# Mutating a minibinder against RNA polymerase subunit Rpo4

The target was DNA-directed RNA polymerase subunit Rpo4, from Thermoprotei.

Target sequence: MSSTTVLKALEEKQLSNSEAYAILRSVVEKTREETGTVSLLLSRVLEYLEKNHRIPPEKAGELRAFLESKGLKEETIVILMNICPSTLDELRYLMELEEKLPEQGVLEEILSTLSKYCVSESPG

Starting binder: GLQVRERELANGDGPLVVVEFNQIDPDEPNAILLVVVSPDPSLSDARRRRLVRAIEDELIAAGENFEIIVQ

The predicted pose of the binder on its target:
Amino acid sequence: MSSTTVLKALEEKQLSNSEAYAILRSVVEKTREETGTVSLLLSRVLEYLEKNHRIPPEKAGELRAFLESKGLKEETIVILMNICPSTLDELRYLMELEEKLPEQGVLEEILSTLSKYCVSESPG
Amino acid sequence: GLQVRERELANGDGPLVVVEFNQIDPDEPNAILLVVVSPDPSLSDARRRRLVRAIEDELIAAGENFEIIVQ
């Protein structure tokens, strides 16, 4: 995939599955109302995001802001939001991209906050 | 797995937001979904279409398989 050299990006960010879902469900709703159908590609992405988000889309921005306030890298934030680690060992493992691991108290705060936003597996 | 990037693109007239969904289906690689959102509803349709066309031209030149939705 080549870059978009004709069009310069002012800002770019990677989105978690929950943030992507918030956007795409609105798009699908509007498309269905206007045309009555949803393309196969759009349907597949929506289905994936419905099954693979752990954070209510309405709260994803709030959680992202919290994680940013802790100085975490964007890649780490997206990984944490998608995986929703439940133990300190798992959390530490997922922070391998950080130059310096946060102090133990900050790690505990991150884990506690994740547990509040990350819903258990949906009933299916 | 699915990779999603949000880009704010500029052309001197104000930004356009593009959300790119990559790696959608491992059985059909290189399918890209783009959603183009204009944060300013007063942006002229002609400028929006020209920007979208530039994106399309770049993807075609790269040989990508894509679908674009303009909001």

Nothing was measured in a laboratory: every structure and every outcome below was computed.

## Step 1: p.Leu51Arg

The binder variant p.Leu51Arg gave a large loss in predicted affinity. Leu51, in the binder's helix, had only grazed target Leu7, and the variant could not be placed reliably on the target. So slight a contact hardly explains the loss, though a charge here may have disturbed hydrophobic packing. The starting binder remained the working design.

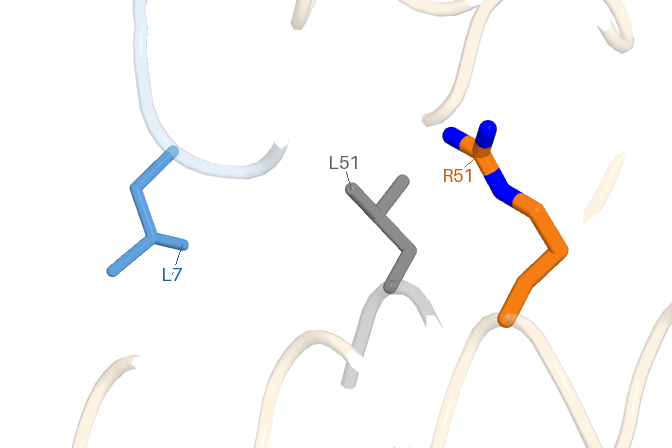
Binder p.Leu51Arg near target Leu7, with the old side chain gray, the new one orange and the target blue. Here and below, any dashes link polar atoms that lie close in one sampled model; some don't hold up in repeat predictions, and the text doesn't count them.

## Step 2: p.Leu33Ile

Against the target, p.Leu33Ile made for an essentially unchanged binder in the prediction. From the binder's third strand, both isomers rested on target Leu41, Leu42 and Val45, suggesting that this hydrophobic patch accepted either shape. The mutation was not kept.

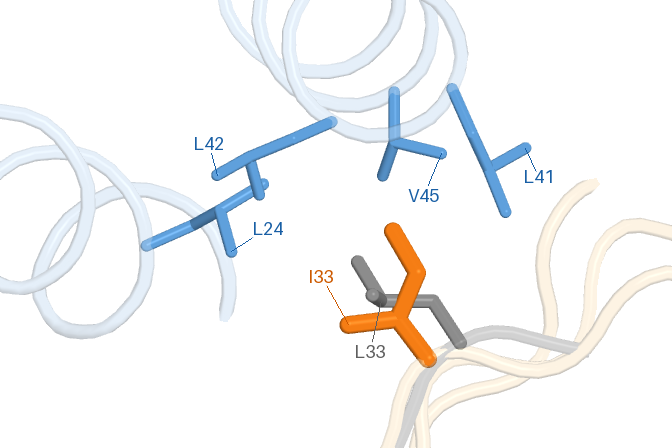
Binder p.Leu33Ile with target Leu24, Leu41, Leu42 and Val45.

## Step 3: p.Leu51Phe and p.Glu64His

Together, p.Leu51Phe and p.Glu64His were a probable impairment to modelled binding. Binder Phe51 lost the light touch on target Leu7, while loop position 64 made no lasting contact before or after. Binder Glu6 also lost its salt bridge to target Lys13. Neither mutation could be blamed alone, and both were dropped.

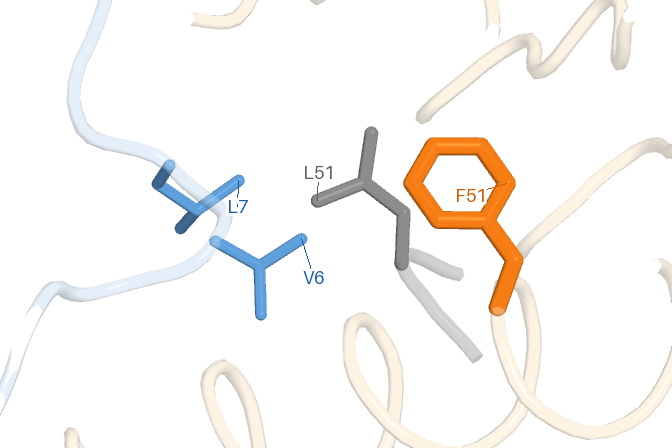
Binder p.Leu51Phe with target Val6 and Leu7.

## Step 4: p.Gln23Met and p.Pro29Tyr

With p.Gln23Met and p.Pro29Tyr made, binding was predicted to be better. Neither original residue had engaged the target consistently. Met23, on the binder's second strand, now lay against target Arg44, Val45 and Tyr48, a helical surface plausibly suited to a flexible, nonpolar side chain. Binder Tyr29 added a backbone hydrogen bond from its loop to target Arg44. Their contributions were not separated, and both entered the working design.

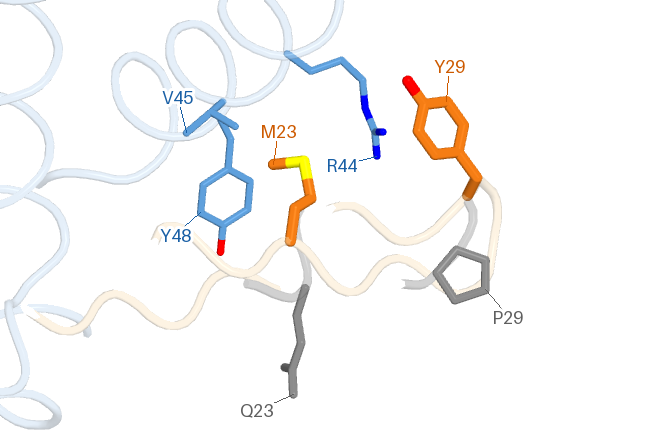
Binder p.Gln23Met and p.Pro29Tyr with target Arg44, Val45 and Tyr48.

## Step 5: p.Ala31Ile

The predicted consequence of p.Ala31Ile was weakened binding. Binder Ala31 had nestled against target Leu41, but isoleucine lost that contact, and binder Ile32 and Leu34 took it up. Binder Arg7 also lost its salt bridge to target Glu12. The loop, as it then stood, may have had to rearrange around the bulkier residue. Alanine stayed.

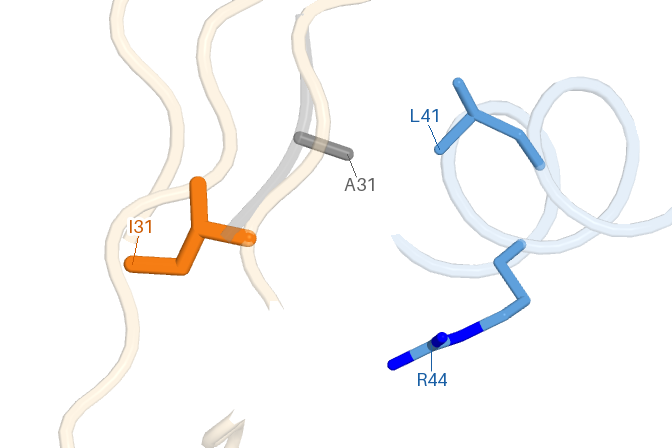
Binder p.Ala31Ile with target Leu41 and Arg44.

## Step 6: p.Phe21Tyr and p.Gln71Met

Combining p.Phe21Tyr and p.Gln71Met led to a large loss in predicted affinity. No dependable complex emerged, and both were rejected. Phe21, on the binder's second strand, had sat among target Ala20, Leu24, Val45 and Leu49, and the binder's terminal Gln71 against target Val27 and Lys30. Burying a hydroxyl in that nonpolar pocket may have been costly, although it was not tested alone.

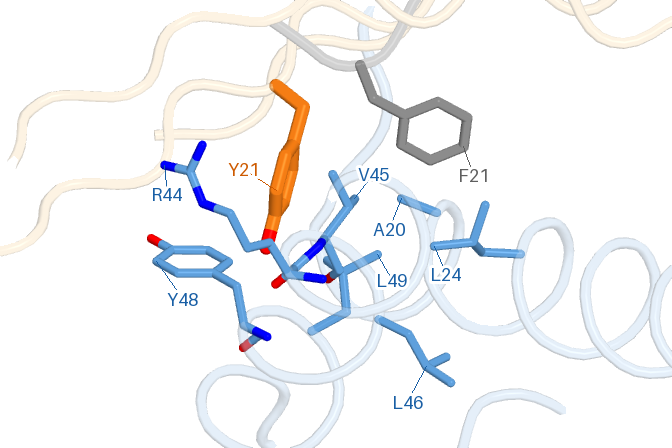
Binder p.Phe21Tyr, overlaid on the earlier design's pose, with target residues including Ala20, Leu24, Val45 and Leu49.

## Step 7: p.Ala31Ile, p.Ile32Pro and p.Pro39Phe

Against the target, p.Ala31Ile, p.Ile32Pro and p.Pro39Phe made for a better predicted binder. In the binder's loop, Ile31 only brushed target Leu41 and Arg44, while Pro32 settled on target Leu41 more fully than isoleucine had. Binder Leu34 gained packing on target Leu41 and Leu42, and binder position 39 still made no regular contact.

All three were carried forward. Since p.Ala31Ile alone had hurt, the gain needed at least one of its companions, perhaps through proline restricting the loop's shape.

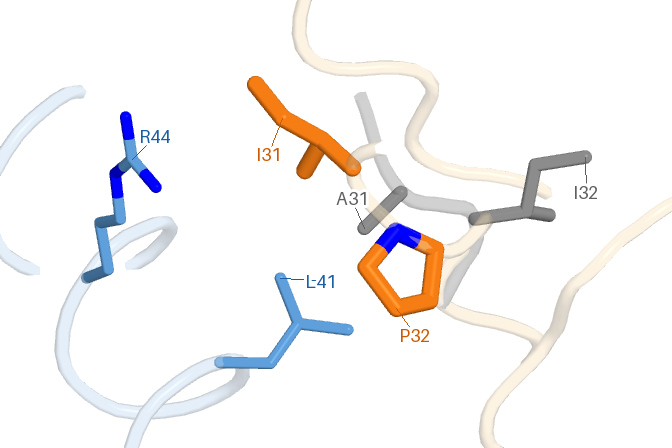
Binder p.Ala31Ile and p.Ile32Pro with target Leu41 and Arg44.

## Step 8: p.Phe21Trp and p.Gln71Val

The pair p.Phe21Trp and p.Gln71Val was predicted to be a severe impairment. Binder Trp21 kept phenylalanine's partners and added target Ile23 and Leu49, while binder Val71 still met target Val27. These contacts do not explain the loss, though the larger ring may have strained the fit. Neither mutation was retained.

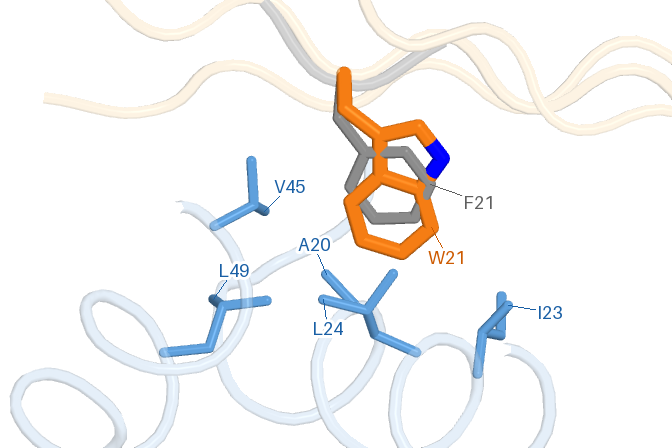
Binder p.Phe21Trp with target Ala20, Ile23, Leu24, Val45 and Leu49.

## Step 9: p.Glu8Ser and p.Val19Tyr

After p.Glu8Ser and p.Val19Tyr, binding was expected to be comparable. Ser8, on the binder's first strand, removed a negative charge beside target Glu11 and preserved the backbone hydrogen bonds to target Leu10 and Glu11. On the second strand, Tyr19 pressed against target Leu15 and Ile23, which valine had only skimmed. These apparent advantages brought no net benefit, so the working design stood.

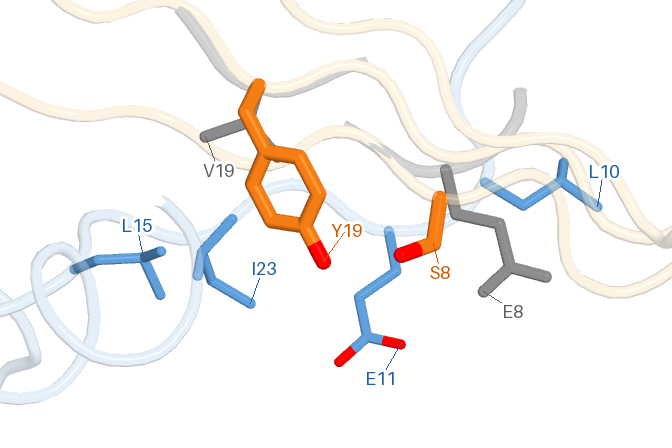
Binder p.Glu8Ser and p.Val19Tyr with target Leu10, Glu11, Leu15 and Ile23.

## Step 10: p.Arg7Glu and p.Leu34Ala

The computed consequence of p.Arg7Glu and p.Leu34Ala was greatly weakened binding. The variant had no trustworthy placement and was discarded. Binder Arg7 had lain against target Glu12, and binder Leu34 against target Leu24, Leu41, Leu42 and Val45. Repulsion between glutamates, a cavity left by alanine, or both could have been responsible.

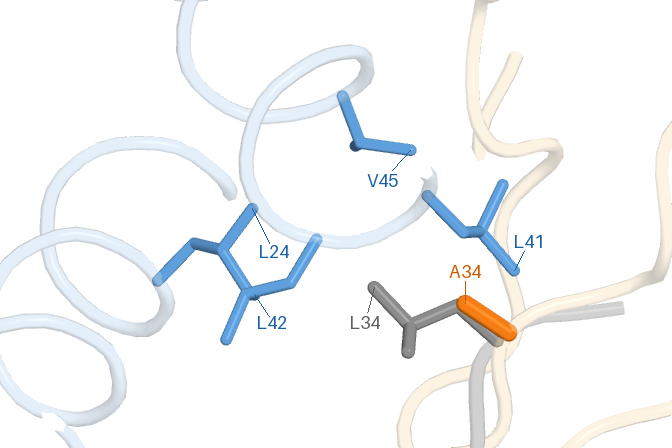
Binder p.Leu34Ala, overlaid on the earlier design's pose, with target Leu24, Leu41, Leu42 and Val45.

## Step 11: p.Val4Ile, p.Glu8Lys and p.Leu34Phe

The variant carrying p.Val4Ile, p.Glu8Lys and p.Leu34Phe showed a loss in predicted affinity. Binder Ile4 kept valine's contacts with target Leu15 and Ala20, and binder Lys8 formed a salt bridge with target Glu11. However, binder Phe34 no longer reached target Leu24, and polar links to target Arg44 and Ser39 disappeared elsewhere. The rigid ring may have displaced its neighbours, but its effect was not isolated. None was kept.

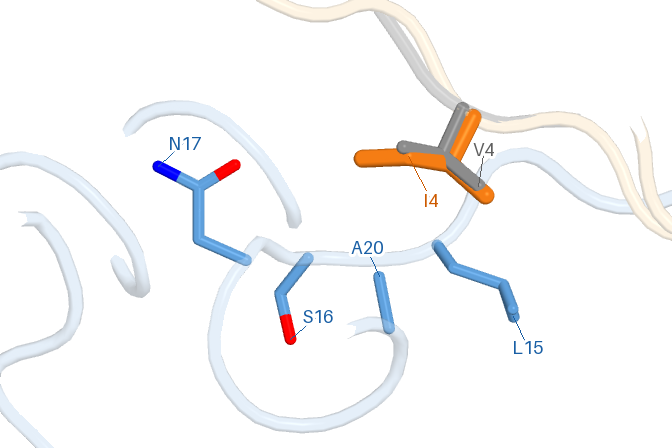
Binder p.Val4Ile with target Leu15, Ser16, Asn17 and Ala20.

## Step 12: p.Ala10Asp and p.Met23Trp

Against the target, p.Ala10Asp and p.Met23Trp made for a worse binder as modelled. Binder Asp10 retained the backbone bond to target Lys8, but set a charge against the target's nonpolar Leu10. Binder Trp23 kept target Val45 and Tyr48 yet lost Arg44, whose salt bridge with binder Asp25 also broke. Either mutation could have mattered, and both were set aside.

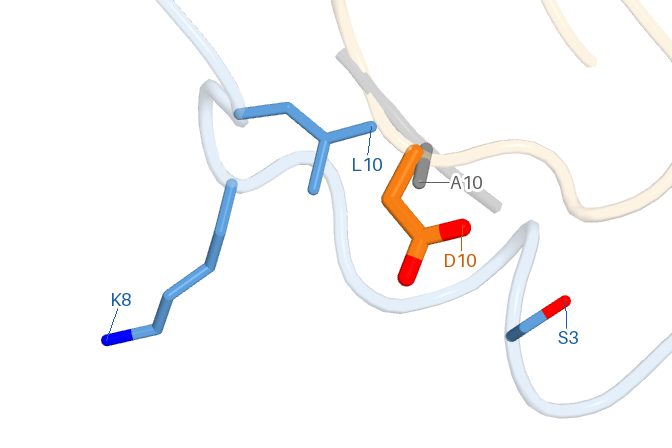
Binder p.Ala10Asp with target Ser3, Lys8 and Leu10.

## Step 13: p.Val19Tyr, p.Arg53Gln and p.Ala54Ser

In the prediction, p.Val19Tyr, p.Arg53Gln and p.Ala54Ser were a probable wash. Binder Tyr19 again covered target Leu15 and Ile23 while binder Phe21 again lost target Ala20, possibly an even trade. In the binder's helix, position 53 remained unengaged, and Ser54 met target Leu7 as alanine had. The working design was unchanged.

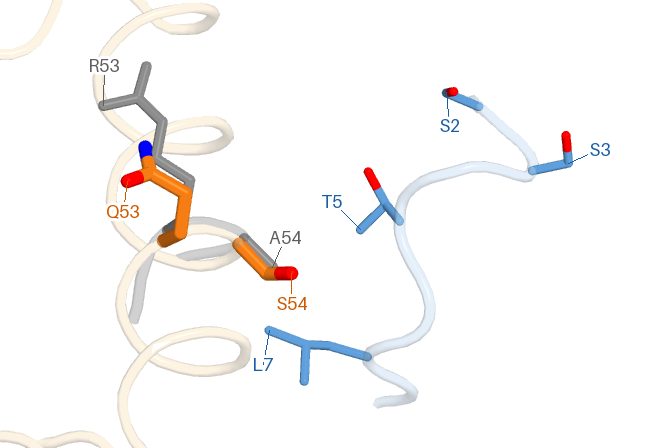
Binder p.Ala54Ser and p.Arg53Gln with target Ser2, Ser3, Thr5 and Leu7.

## Step 14: p.Ile55Leu

With p.Ile55Leu made, binding was expected to be better. Isoleucine in the binder's helix had scarcely reached target Leu7, whereas leucine packed against it. Binder Asn11 also gained packing on target Thr5 and a hydrogen bond to its backbone, and binder Arg5 regained a salt bridge to target Glu12. Moving the side chain's branch outward probably helped seat the target's N-terminal stretch. The mutation joined the working design.

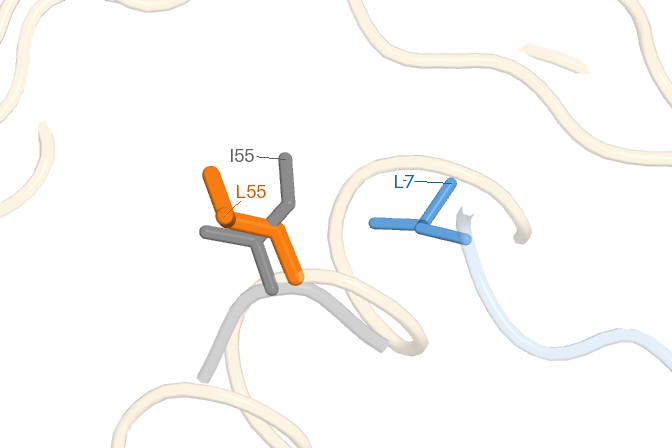
Binder p.Ile55Leu with target Leu7.

## Step 15: p.Glu6Asn, p.Arg7His and p.Glu67Ile

The predicted consequence of p.Glu6Asn, p.Arg7His and p.Glu67Ile was sharply weakened binding. Binder Glu6 had paired with the backbone of target Lys13, binder Arg7 had leaned on target Glu12, and Glu67, on the binder's fourth strand, had hydrogen-bonded to target Ser39. An isoleucine side chain cannot form such a bond, but without a credible bound structure the cause stayed uncertain. All three were dropped.

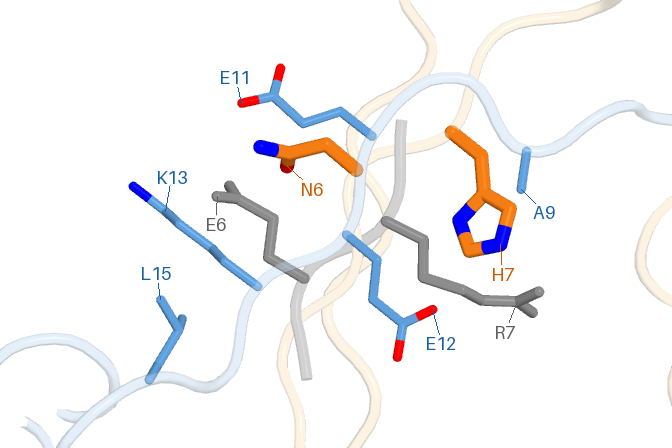
Binder p.Glu6Asn and p.Arg7His, overlaid on the earlier design's pose, with target Ala9, Glu11, Glu12, Lys13 and Leu15.

## Step 16: p.Val4Thr and p.Glu8Leu

Introducing p.Val4Thr and p.Glu8Leu left predicted affinity near parity. Binder Thr4, shaped much like valine, still met target Leu15 and Ala20, and binder Leu8 lay along target Leu10 and Glu11. Both kept their backbone hydrogen bonds, which probably mattered more here than side-chain polarity. Neither was adopted.

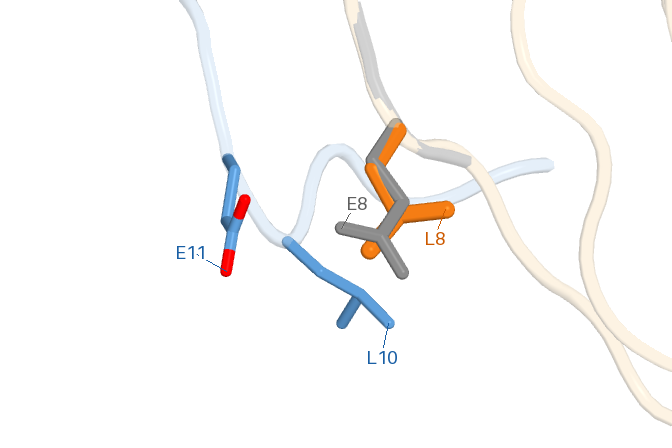
Binder p.Glu8Leu with target Leu10 and Glu11.

## Step 17: p.Gln71Ile

Against the target, p.Gln71Ile made for a binder of similar predicted strength. The binder's last residue kept its contact with target Val27 and added target Lys30. Extra packing at a potentially mobile chain end may be worth little, and glutamine stayed.

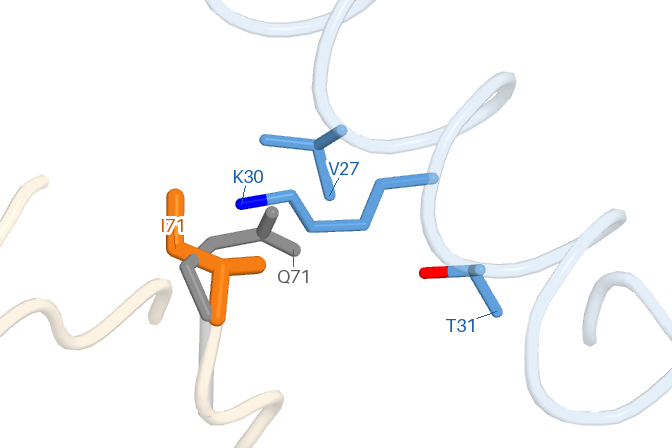
Binder p.Gln71Ile with target Val27, Lys30 and Thr31.

## Step 18: p.Glu8His and p.Glu28Gln

For computed binding, p.Glu8His with p.Glu28Gln was a probable wash. Binder His8 maintained the backbone pairing with target Leu10 and Glu11. In the binder's loop, Gln28 replaced a salt bridge to target Arg44 with a hydrogen bond, perhaps enough while binder Asp25 still supplied a countercharge. Neither was carried forward.

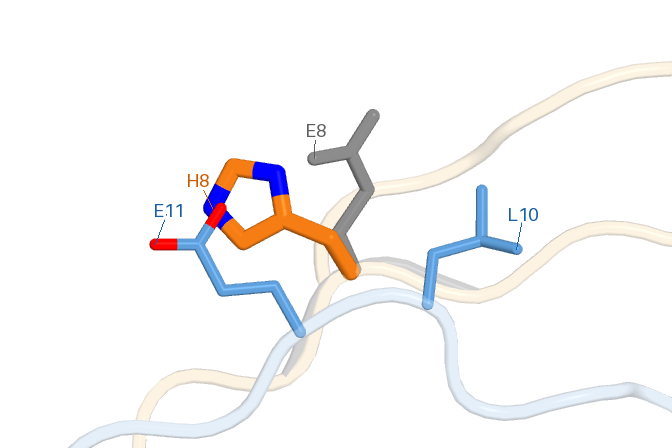
Binder p.Glu8His with target Leu10 and Glu11.

## What the target wants from a binder

The best design overall came from step 14 and was predicted to bind far better than the start. It carried p.Gln23Met, p.Pro29Tyr, p.Ala31Ile, p.Ile32Pro, p.Pro39Phe and p.Ile55Leu.

Final binder: GLQVRERELANGDGPLVVVEFNMIDPDEYNIPLLVVVSFDPSLSDARRRRLVRALEDELIAAGENFEIIVQ

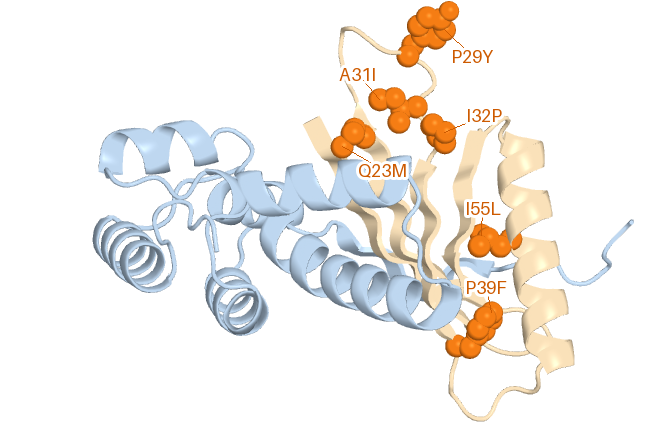
The whole final complex, with the target pale blue, the binder pale orange and side chains that differ from the start as orange spheres.

The predictions favored a first strand whose backbone, at binder positions 4, 6, 8 and 10, paired with the target between Lys8 and Leu15. Binder position 8 tolerated varied side chains, while binder Arg5 and Arg7 placed positive charge beside target Glu12.

Against the target's helices, they favored nonpolar binder residues of fitting size: Phe21 in the pocket, flexible Met23 and aliphatic Leu34, supported by Leu2, Pro32, Val36 and Ile69. Leucine was preferred to isoleucine at binder position 55, facing target Leu7. Binder Asp25 and Glu28 supplied polar partners for target Arg44, as binder Glu67 did for target Ser39.

The predictions argued against arginine at binder position 51. Less certainly, because these came with other mutations, they disfavored tyrosine or tryptophan at 21, tryptophan at 23, alanine or phenylalanine at 34, and replacing binder Arg7. Added contacts at binder positions 19 and 71 brought no evident gain.